The starting design was a nanobody directed at a MoaF-like domain-containing protein from Pseudomonadota.

Target: MENQSPDTKPLFAGRSFRVDYEGLSAHNCYAEDGATIRYEIVSGPYAGASGEARCLWQQVGDGVYAISWQEADGATVVHLDDFVRGRSRAFFTAADLSFYRMVGALTALPE

Starting binder: EVQLLESGGGEVQPGGSLRLSCAASGFTVSDYYMSWYRQAPGKQREWVSTINPSGTTNYAESVKGRFTISRDNAKNTLYLQMSSLRAEDTAVYYCATPKRPRPPSRGPPKLYWGQGTLVTVKP

A model of the two together, with the target as the first chain:
């Protein structure tokens, strides 16, 4: 599986964003080619947790991307992120098969 | 069995200070993510601060610079030092932990809660 367009960078490449879901906020930092996310949880009971993963993306609308990755414990994450309207929807399946849907604000962070 | 017991609440004037304590039993505080939450009358419980096993601290924007979370591993106790208190800080304060040494990467955890301690900042 490969990213959608090697000749066109996704809007989020090389940029960092804050996501604010109910009960959880995170900073998501994307590598220059858009293929690696480094995240840090910044609110809630796991504030201070961080990780890094290879992510895959597909543009699914004007400024809207599906971005997915697998965590080290086997959990799967899919984001449906609207970088134009500033909204994020996350679909998270934990390693124990618990399923979570989260929706919230997506805000660009300064460089 | 996990037990969390908050203390140190009381009445205070605006601009005053209080230190809250959370005595923990049934687990070692320094091995876990430990948090303070608060709930004002008629409002949802909101996150205040977390300290993780490595000692990294994070704060809600509304309390940053005024509150300090810490722990004393010898006493197995979590603290919240509050200063520059305002009327909006009036709430029942709770300590909480997911009682897991490592989080799942995302998703809301089940939390263990104390009974809470009331902080009232007088008008």
């Amino acid at each position: 599986m490969e990213n959608q367009s090697p000749d066109t960078k996704p809007l989020f490449a090389g940029r960092s964003f804050r996501v604010d879901y109910e009960g959880l906020s995170a900073h998501n930092c994307y590598a220059e080619d858009g293929a690696t996310i480094r995240y840090e949880i910044v609110s809630g009971p796991y504030a201070g947790a961080s990780g890094e993963a290879r992510c895959l993306w597909q543009q699914v609308g004007d400024g809207v991307y599906a971005i997915s990755w697998q965590e080290a414990d086997g959990a799967t994450v899919v984001h449906l992120d609207d970088f134009v309207r500033g909204r994020s929807r996350a679909f998270f399946t934990a390693a124990d098969l618990s399923f979570y849907r989260m929706v919230g604000a997506l805000t660009a962070l300064p460089e | 069995e996990v037990q969390l017991l908050e203390s140190g609440g009381g009445e205070v004037q605006p601009g005053g200070s209080l230190r809250l304590s959370c005595a923990a039993s049934g687990f070692t505080v320094s091995d876990y993510y430990m948090s303070w939450y608060r709930q004002a009358p008629g409002k949802q419980r909101e996150w205040v601060s977390t300290i993780n096993p490595s000692g990294t601290t994070n704060y809600a924007e509304s309390v940053k610079g005024r509150f300090t979370i810490s722990r004393d591993n010898a006493k197995n106790t979590l603290y919240l030092q509050m200063s520059s208190l305002r009327a909006e800080d009036t709430a029942v304060y709770y300590c909480a932990t997911p009682k897991r040494p490592r989080p799942p990467s995302r998703g809301p955890p089940k939390l263990y809660w104390g009974q809470g301690t009331l902080v009232t900042v007088k008008p």

All the structures and binding outcomes here came from computation, and none was measured. Numbering runs sequentially along each chain, without an antibody scheme.

The nanobody sat around a target loop, G44 to A47. Its framework W47 and CDR2 T50 hydrogen-bonded to the backbone of target G44, while its CDR1 Y33 lay against target P45, Y46 and A49. CDR3 gathered prolines around target Y46, set L111 against target P45, and reached across to target E71, F92 and Y100.

## Variant 1

N52V+P103V+G107F left predicted binding unchanged, so the start remained the running best. Binder V52 settled against target G48, and the new F107 ring met target F92 and Y100, which glycine had only grazed. However, binder position 103 loosened from target Y46, and binder P108 left target Y100. Gains and losses may have cancelled.

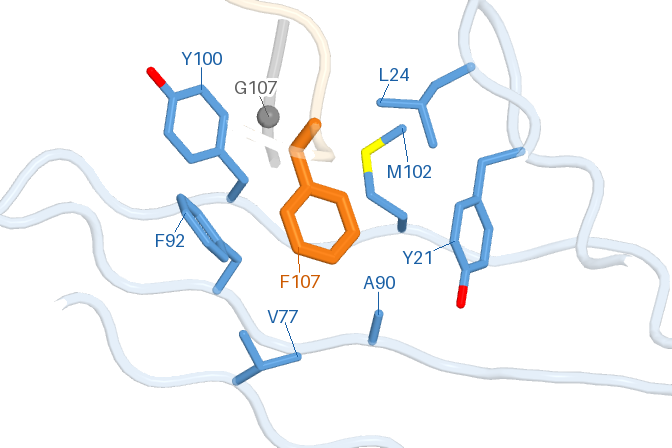
G107F, with the old residue gray, the new one orange, and target residues including F92 and Y100 blue. The close-ups each come from a single predicted structure, whose polar contacts are dashed; only those that persist from model to model count as bonds in the text.

## Variant 2

Y33S+P104Y+S105R was predicted to bind more weakly. Binder Y33 and P104 had both rested on target Y46, and binder S105 had hydrogen-bonded to target E71. The variant could not be placed reliably; losing the Y33 ring is one plausible cause among several.

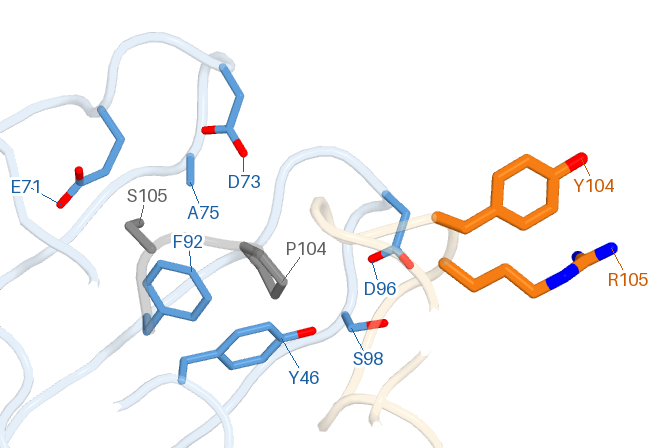
S105R and P104Y overlaid on the earlier pose, with target Y46, E71 and F92.

## Variant 3

S35W+R106N+G107L was predicted to be severely damaging. No dependable pose emerged. Tryptophan may have crowded target G44 and P45, which serine had only brushed, but the variant also removed the arginine that had reached target N28 and F92.

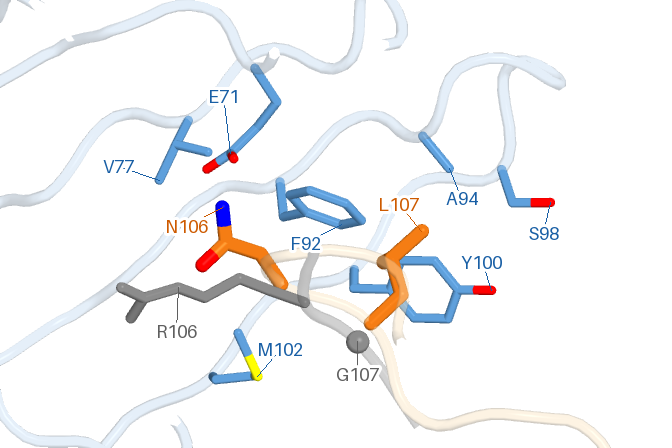
R106N and G107L overlaid on the earlier pose, with target F92, Y100 and M102.

## Variant 4

S105E was predicted to be tolerated, without displacing the running best. Serine's hydrogen bond to target E71 disappeared, and glutamate merely skimmed target F92. A new backbone hydrogen bond from binder R100 to target Y46 may have compensated.

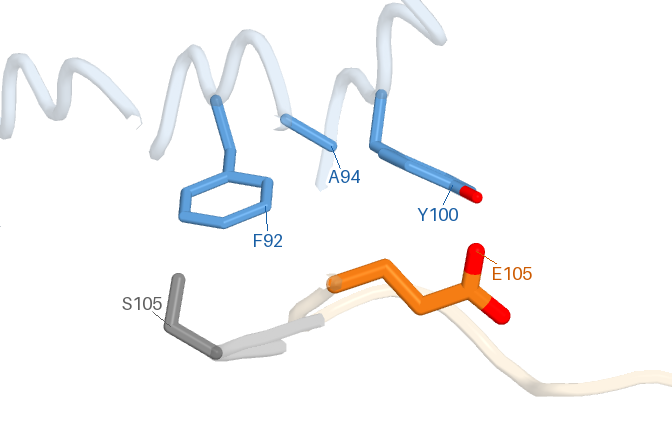
S105E with target F92, A94 and Y100, the old binder overlaid on the new pose.

## Variant 5

With R102V+G107V+P109V, predicted binding was essentially unchanged. Binder V107 gained packing against target F92 and Y100, while binder V109 kept target Y46 but let go of P45. Binder position 102 lost only a faint contact. The extra hydrophobic side chains brought no net benefit.

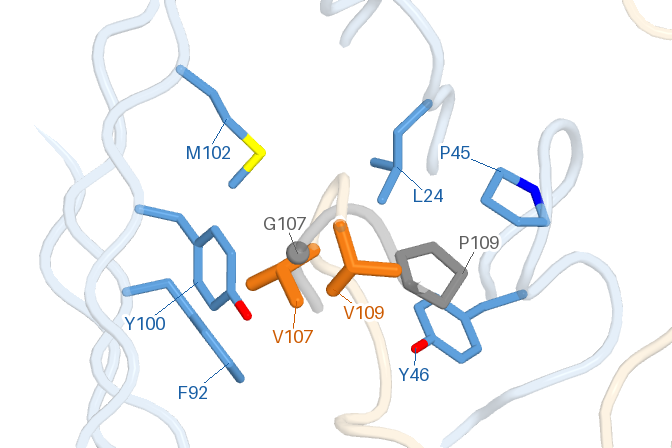
G107V and P109V with target P45, Y46, F92 and Y100.

## Variant 6

Y33L alone was predicted to weaken binding greatly. Tyrosine had spanned target P45, Y46 and A49, and with leucine the binder's placement became uncertain. Aromatic rings stack well against proline and other rings, so this site probably needed a broad, flat face that leucine lacked.

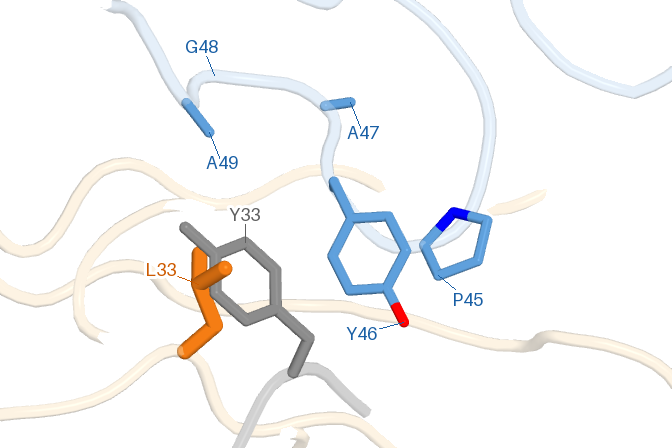
Y33L beside target P45, Y46 and A49.

## Variant 7

R106P made little difference to predicted binding. Proline gave up arginine's hydrogen bond to target N28 but stayed against target F92, and binder P108 picked up target M102. Neither that bond nor the positive charge appeared essential.

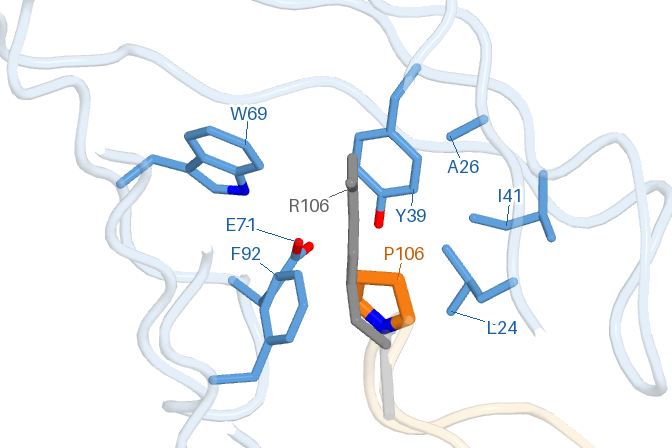
R106P with target L24, W69 and F92.

## Variant 8

L111T reduced predicted binding. Leucine had covered target P45, whereas the threonine variant had no trustworthy pose. A shorter, more polar side chain was probably a poor partner for that nonpolar ring.

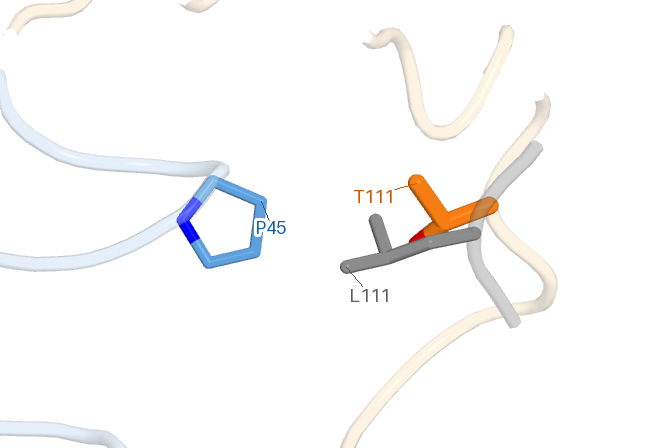
L111T beside target P45.

## Variant 9

S35Y+P98E+P103L was far inferior by the score. Both binder prolines had leaned on target Y46, and the small serine had sat near target G44 and P45. With the new arrangement unresolved, added bulk, added charge and a looser CDR3 all remained possible explanations.

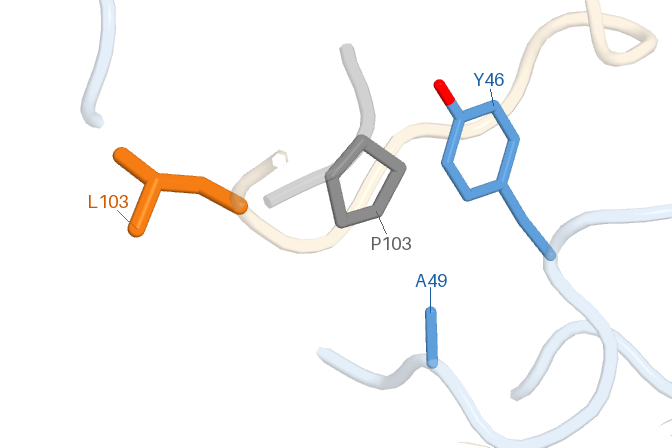
P103L overlaid on the earlier pose, with target Y46 and A49.

## Variant 10

T50S+S105M+P109F was predicted to bind much more weakly. The original threonine and serine had hydrogen-bonded to target G44 and E71, and the proline had touched target P45 and Y46. No reliable complex was modelled. Binder positions 105 and 109 had accepted other edits, so these particular replacements, or the loss of threonine's methyl group, may have mattered.

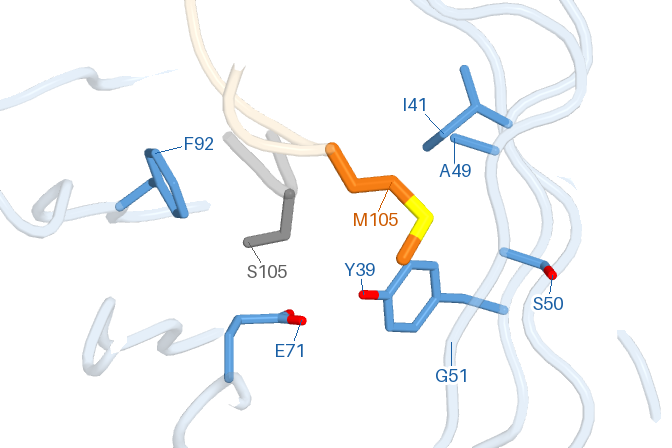
S105M overlaid on the earlier pose, with target Y39, E71 and F92.

## Variant 11

Predicted binding was sharply reduced by Y33L+S35Y+T50L. The new contacts could not be established, but Y33L had already been very damaging alone. Leucine at binder position 50 also lacked a hydroxyl to offer the backbone of target G44, though any separate cost was unknown.

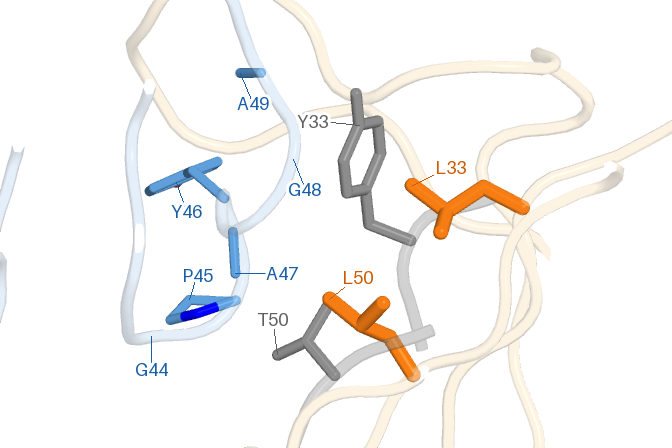
T50L and Y33L along target G44 to A49.

## Variant 12

P98D+R100I+G107P was predicted to weaken binding substantially. Binder P98 had pressed against target Y46, with binder R100 nearby, and the variant found no convincing fit. Aspartate may have suited that ring poorly, or proline may have prevented a backbone shape that glycine allowed.

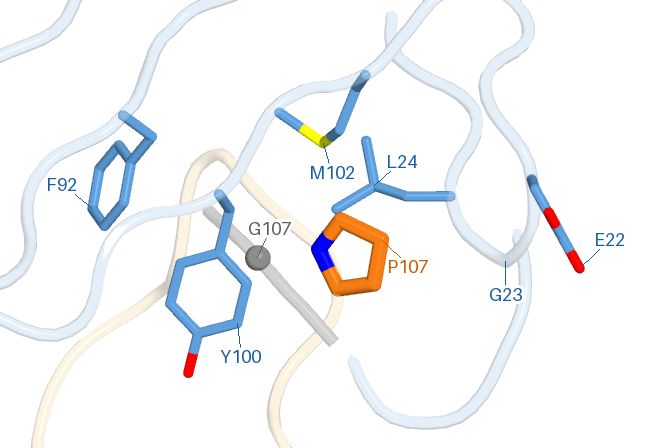
G107P with target L24, F92, Y100 and M102.

## Variant 13

L111W was predicted to be highly damaging. Leucine's contact with target P45 gave way to an uncertain pose. Since both smaller threonine and larger tryptophan fared badly, the site seemed to require a particular size and shape as well as hydrophobicity.

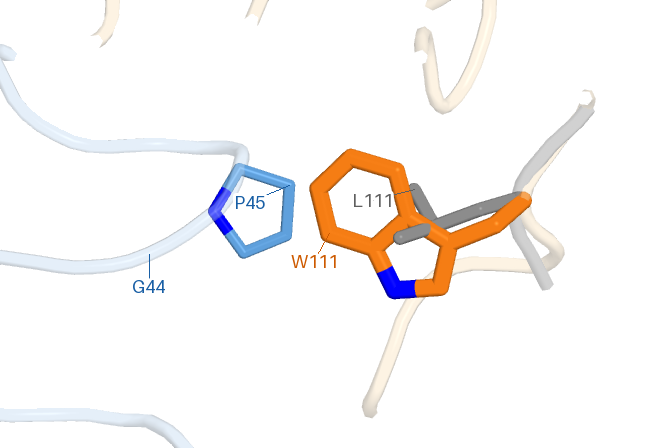
L111W overlaid on the earlier pose, with target G44 and P45.

## Variant 14

S35V+P104M+R106F was predicted to be tolerated, leaving the start as the running best. Valine met target P45, methionine lay on target F92 and Y100 instead of Y46, and phenylalanine nestled among target residues including L24, W69, V77 and F92. Meanwhile, binder Y33 lost target P45, and binder N58 lost its hydrogen bond to target G48, perhaps offsetting the added packing.

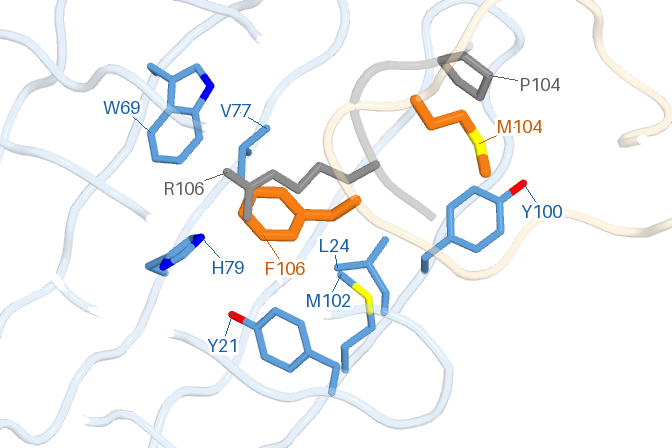
R106F and P104M with target L24, W69, V77 and Y100.

## Variant 15

P109A was predicted to bind more tightly and became the running best. Alanine retained target Y46 but released P45. The hydrogen bond to the target G48 backbone passed from binder N58 to N52, and N58 gained target V42. Binder R106 lost its bond to target N28 and gained packing on target L24. Because alanine itself added no contact, the benefit may have come from letting the interface resettle.

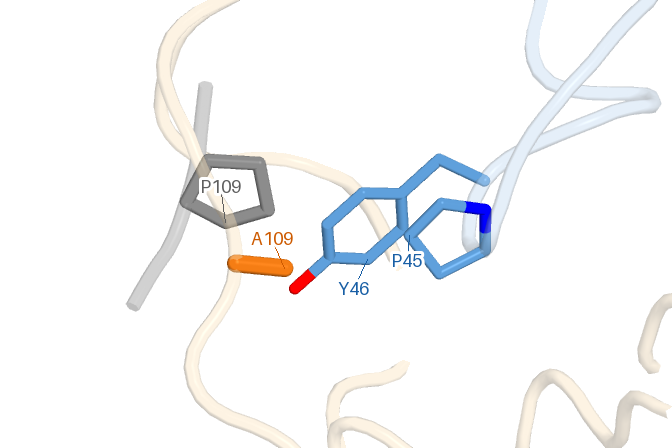
P109A beside target P45 and Y46.

## Variant 16

Added to P109A, N58V+P104S+P108I improved predicted binding and was carried forward. Isoleucine extended proline's contact with target Y100 to F92, a good hydrophobic match. Serine also met target F92, where the previous proline had by then made only glancing contacts elsewhere. Valine kept target A47 but lost V42.

Binder R100 and R102 gained backbone hydrogen bonds to target Y46, although binder N52 lost its bond to target G48, and binder R106 lost target L24 and a salt bridge to E71. No single edit could be credited.

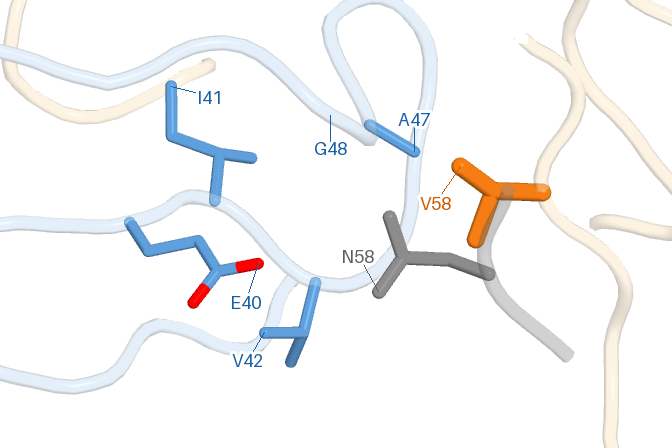
N58V with target V42, A47 and G48.

## Variant 17

V29I+P101R+R106V was predicted to strengthen binding further and became the running best. Valine shed arginine's hydrogen bonds to target N28 and H79 and its contact with W69, but kept the nonpolar target residues V77, F92 and M102. Binder I108 gained target L24, and binder A109 reached target P45. Binder position 29 still made no steady contact, and 101 still only grazed target Y46. Closer hydrophobic packing may explain the gain, but the edits were not separated.

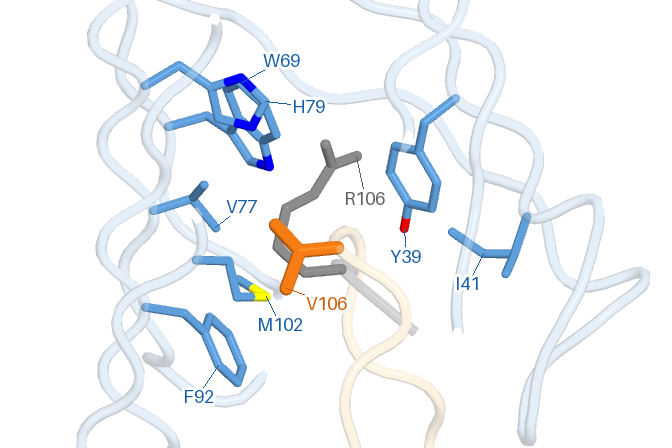
R106V with target V77, F92 and M102.

## The overall best

Variant 17 was the overall best, carrying V29I+N58V+P101R+P104S+R106V+P108I+P109A. It was far superior to the start by the score, and its interface was modelled with confidence.

Final binder: EVQLLESGGGEVQPGGSLRLSCAASGFTISDYYMSWYRQAPGKQREWVSTINPSGTTVYAESVKGRFTISRDNAKNTLYLQMSSLRAEDTAVYYCATPKRRRPSSVGIAKLYWGQGTLVTVKP

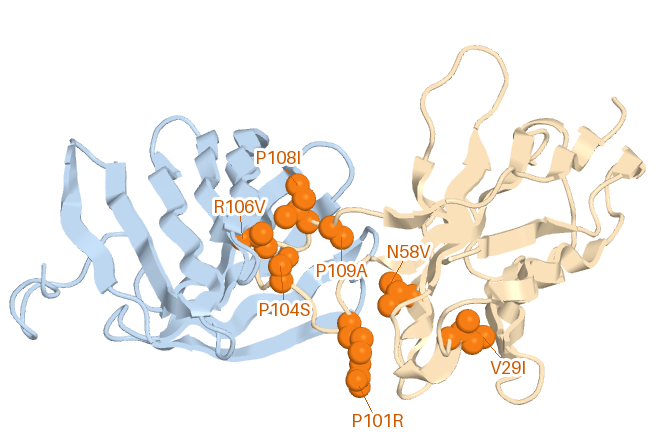
The whole final complex, with the target pale blue, the binder pale orange and the side chains changed from the start as orange spheres.

The predictions favor a binder that holds both the target's G44 to A47 loop and its hydrophobic strand surface. At the loop, the clearest requirements are an aromatic residue at binder position 33 and a leucine-sized hydrophobe at 111. Binder W47 and T50 supply hydrogen bonds to target G44, while binder P98, P103 and the backbone at 100 and 102 engage target Y46, though none of these was tested alone. At binder position 109, small alanine is preferred to proline.

On the strands, the predictions favor a combination with branched hydrophobes at binder positions 106 and 108, covering target L24, V77, F92, Y100 and M102. Polar contacts accompany them: binder S105 with target W69 and E71, binder R100 with target D73, and binder K110 with target S98.

They argue against removing the ring at binder position 33 or putting threonine or tryptophan at 111. Bulky aromatics at 35 and acids at 98 are also suspect, though they appeared only alongside other edits. Extra hydrophobic contact on the strands is not enough by itself, and seems most useful when the hold on the target loop is preserved.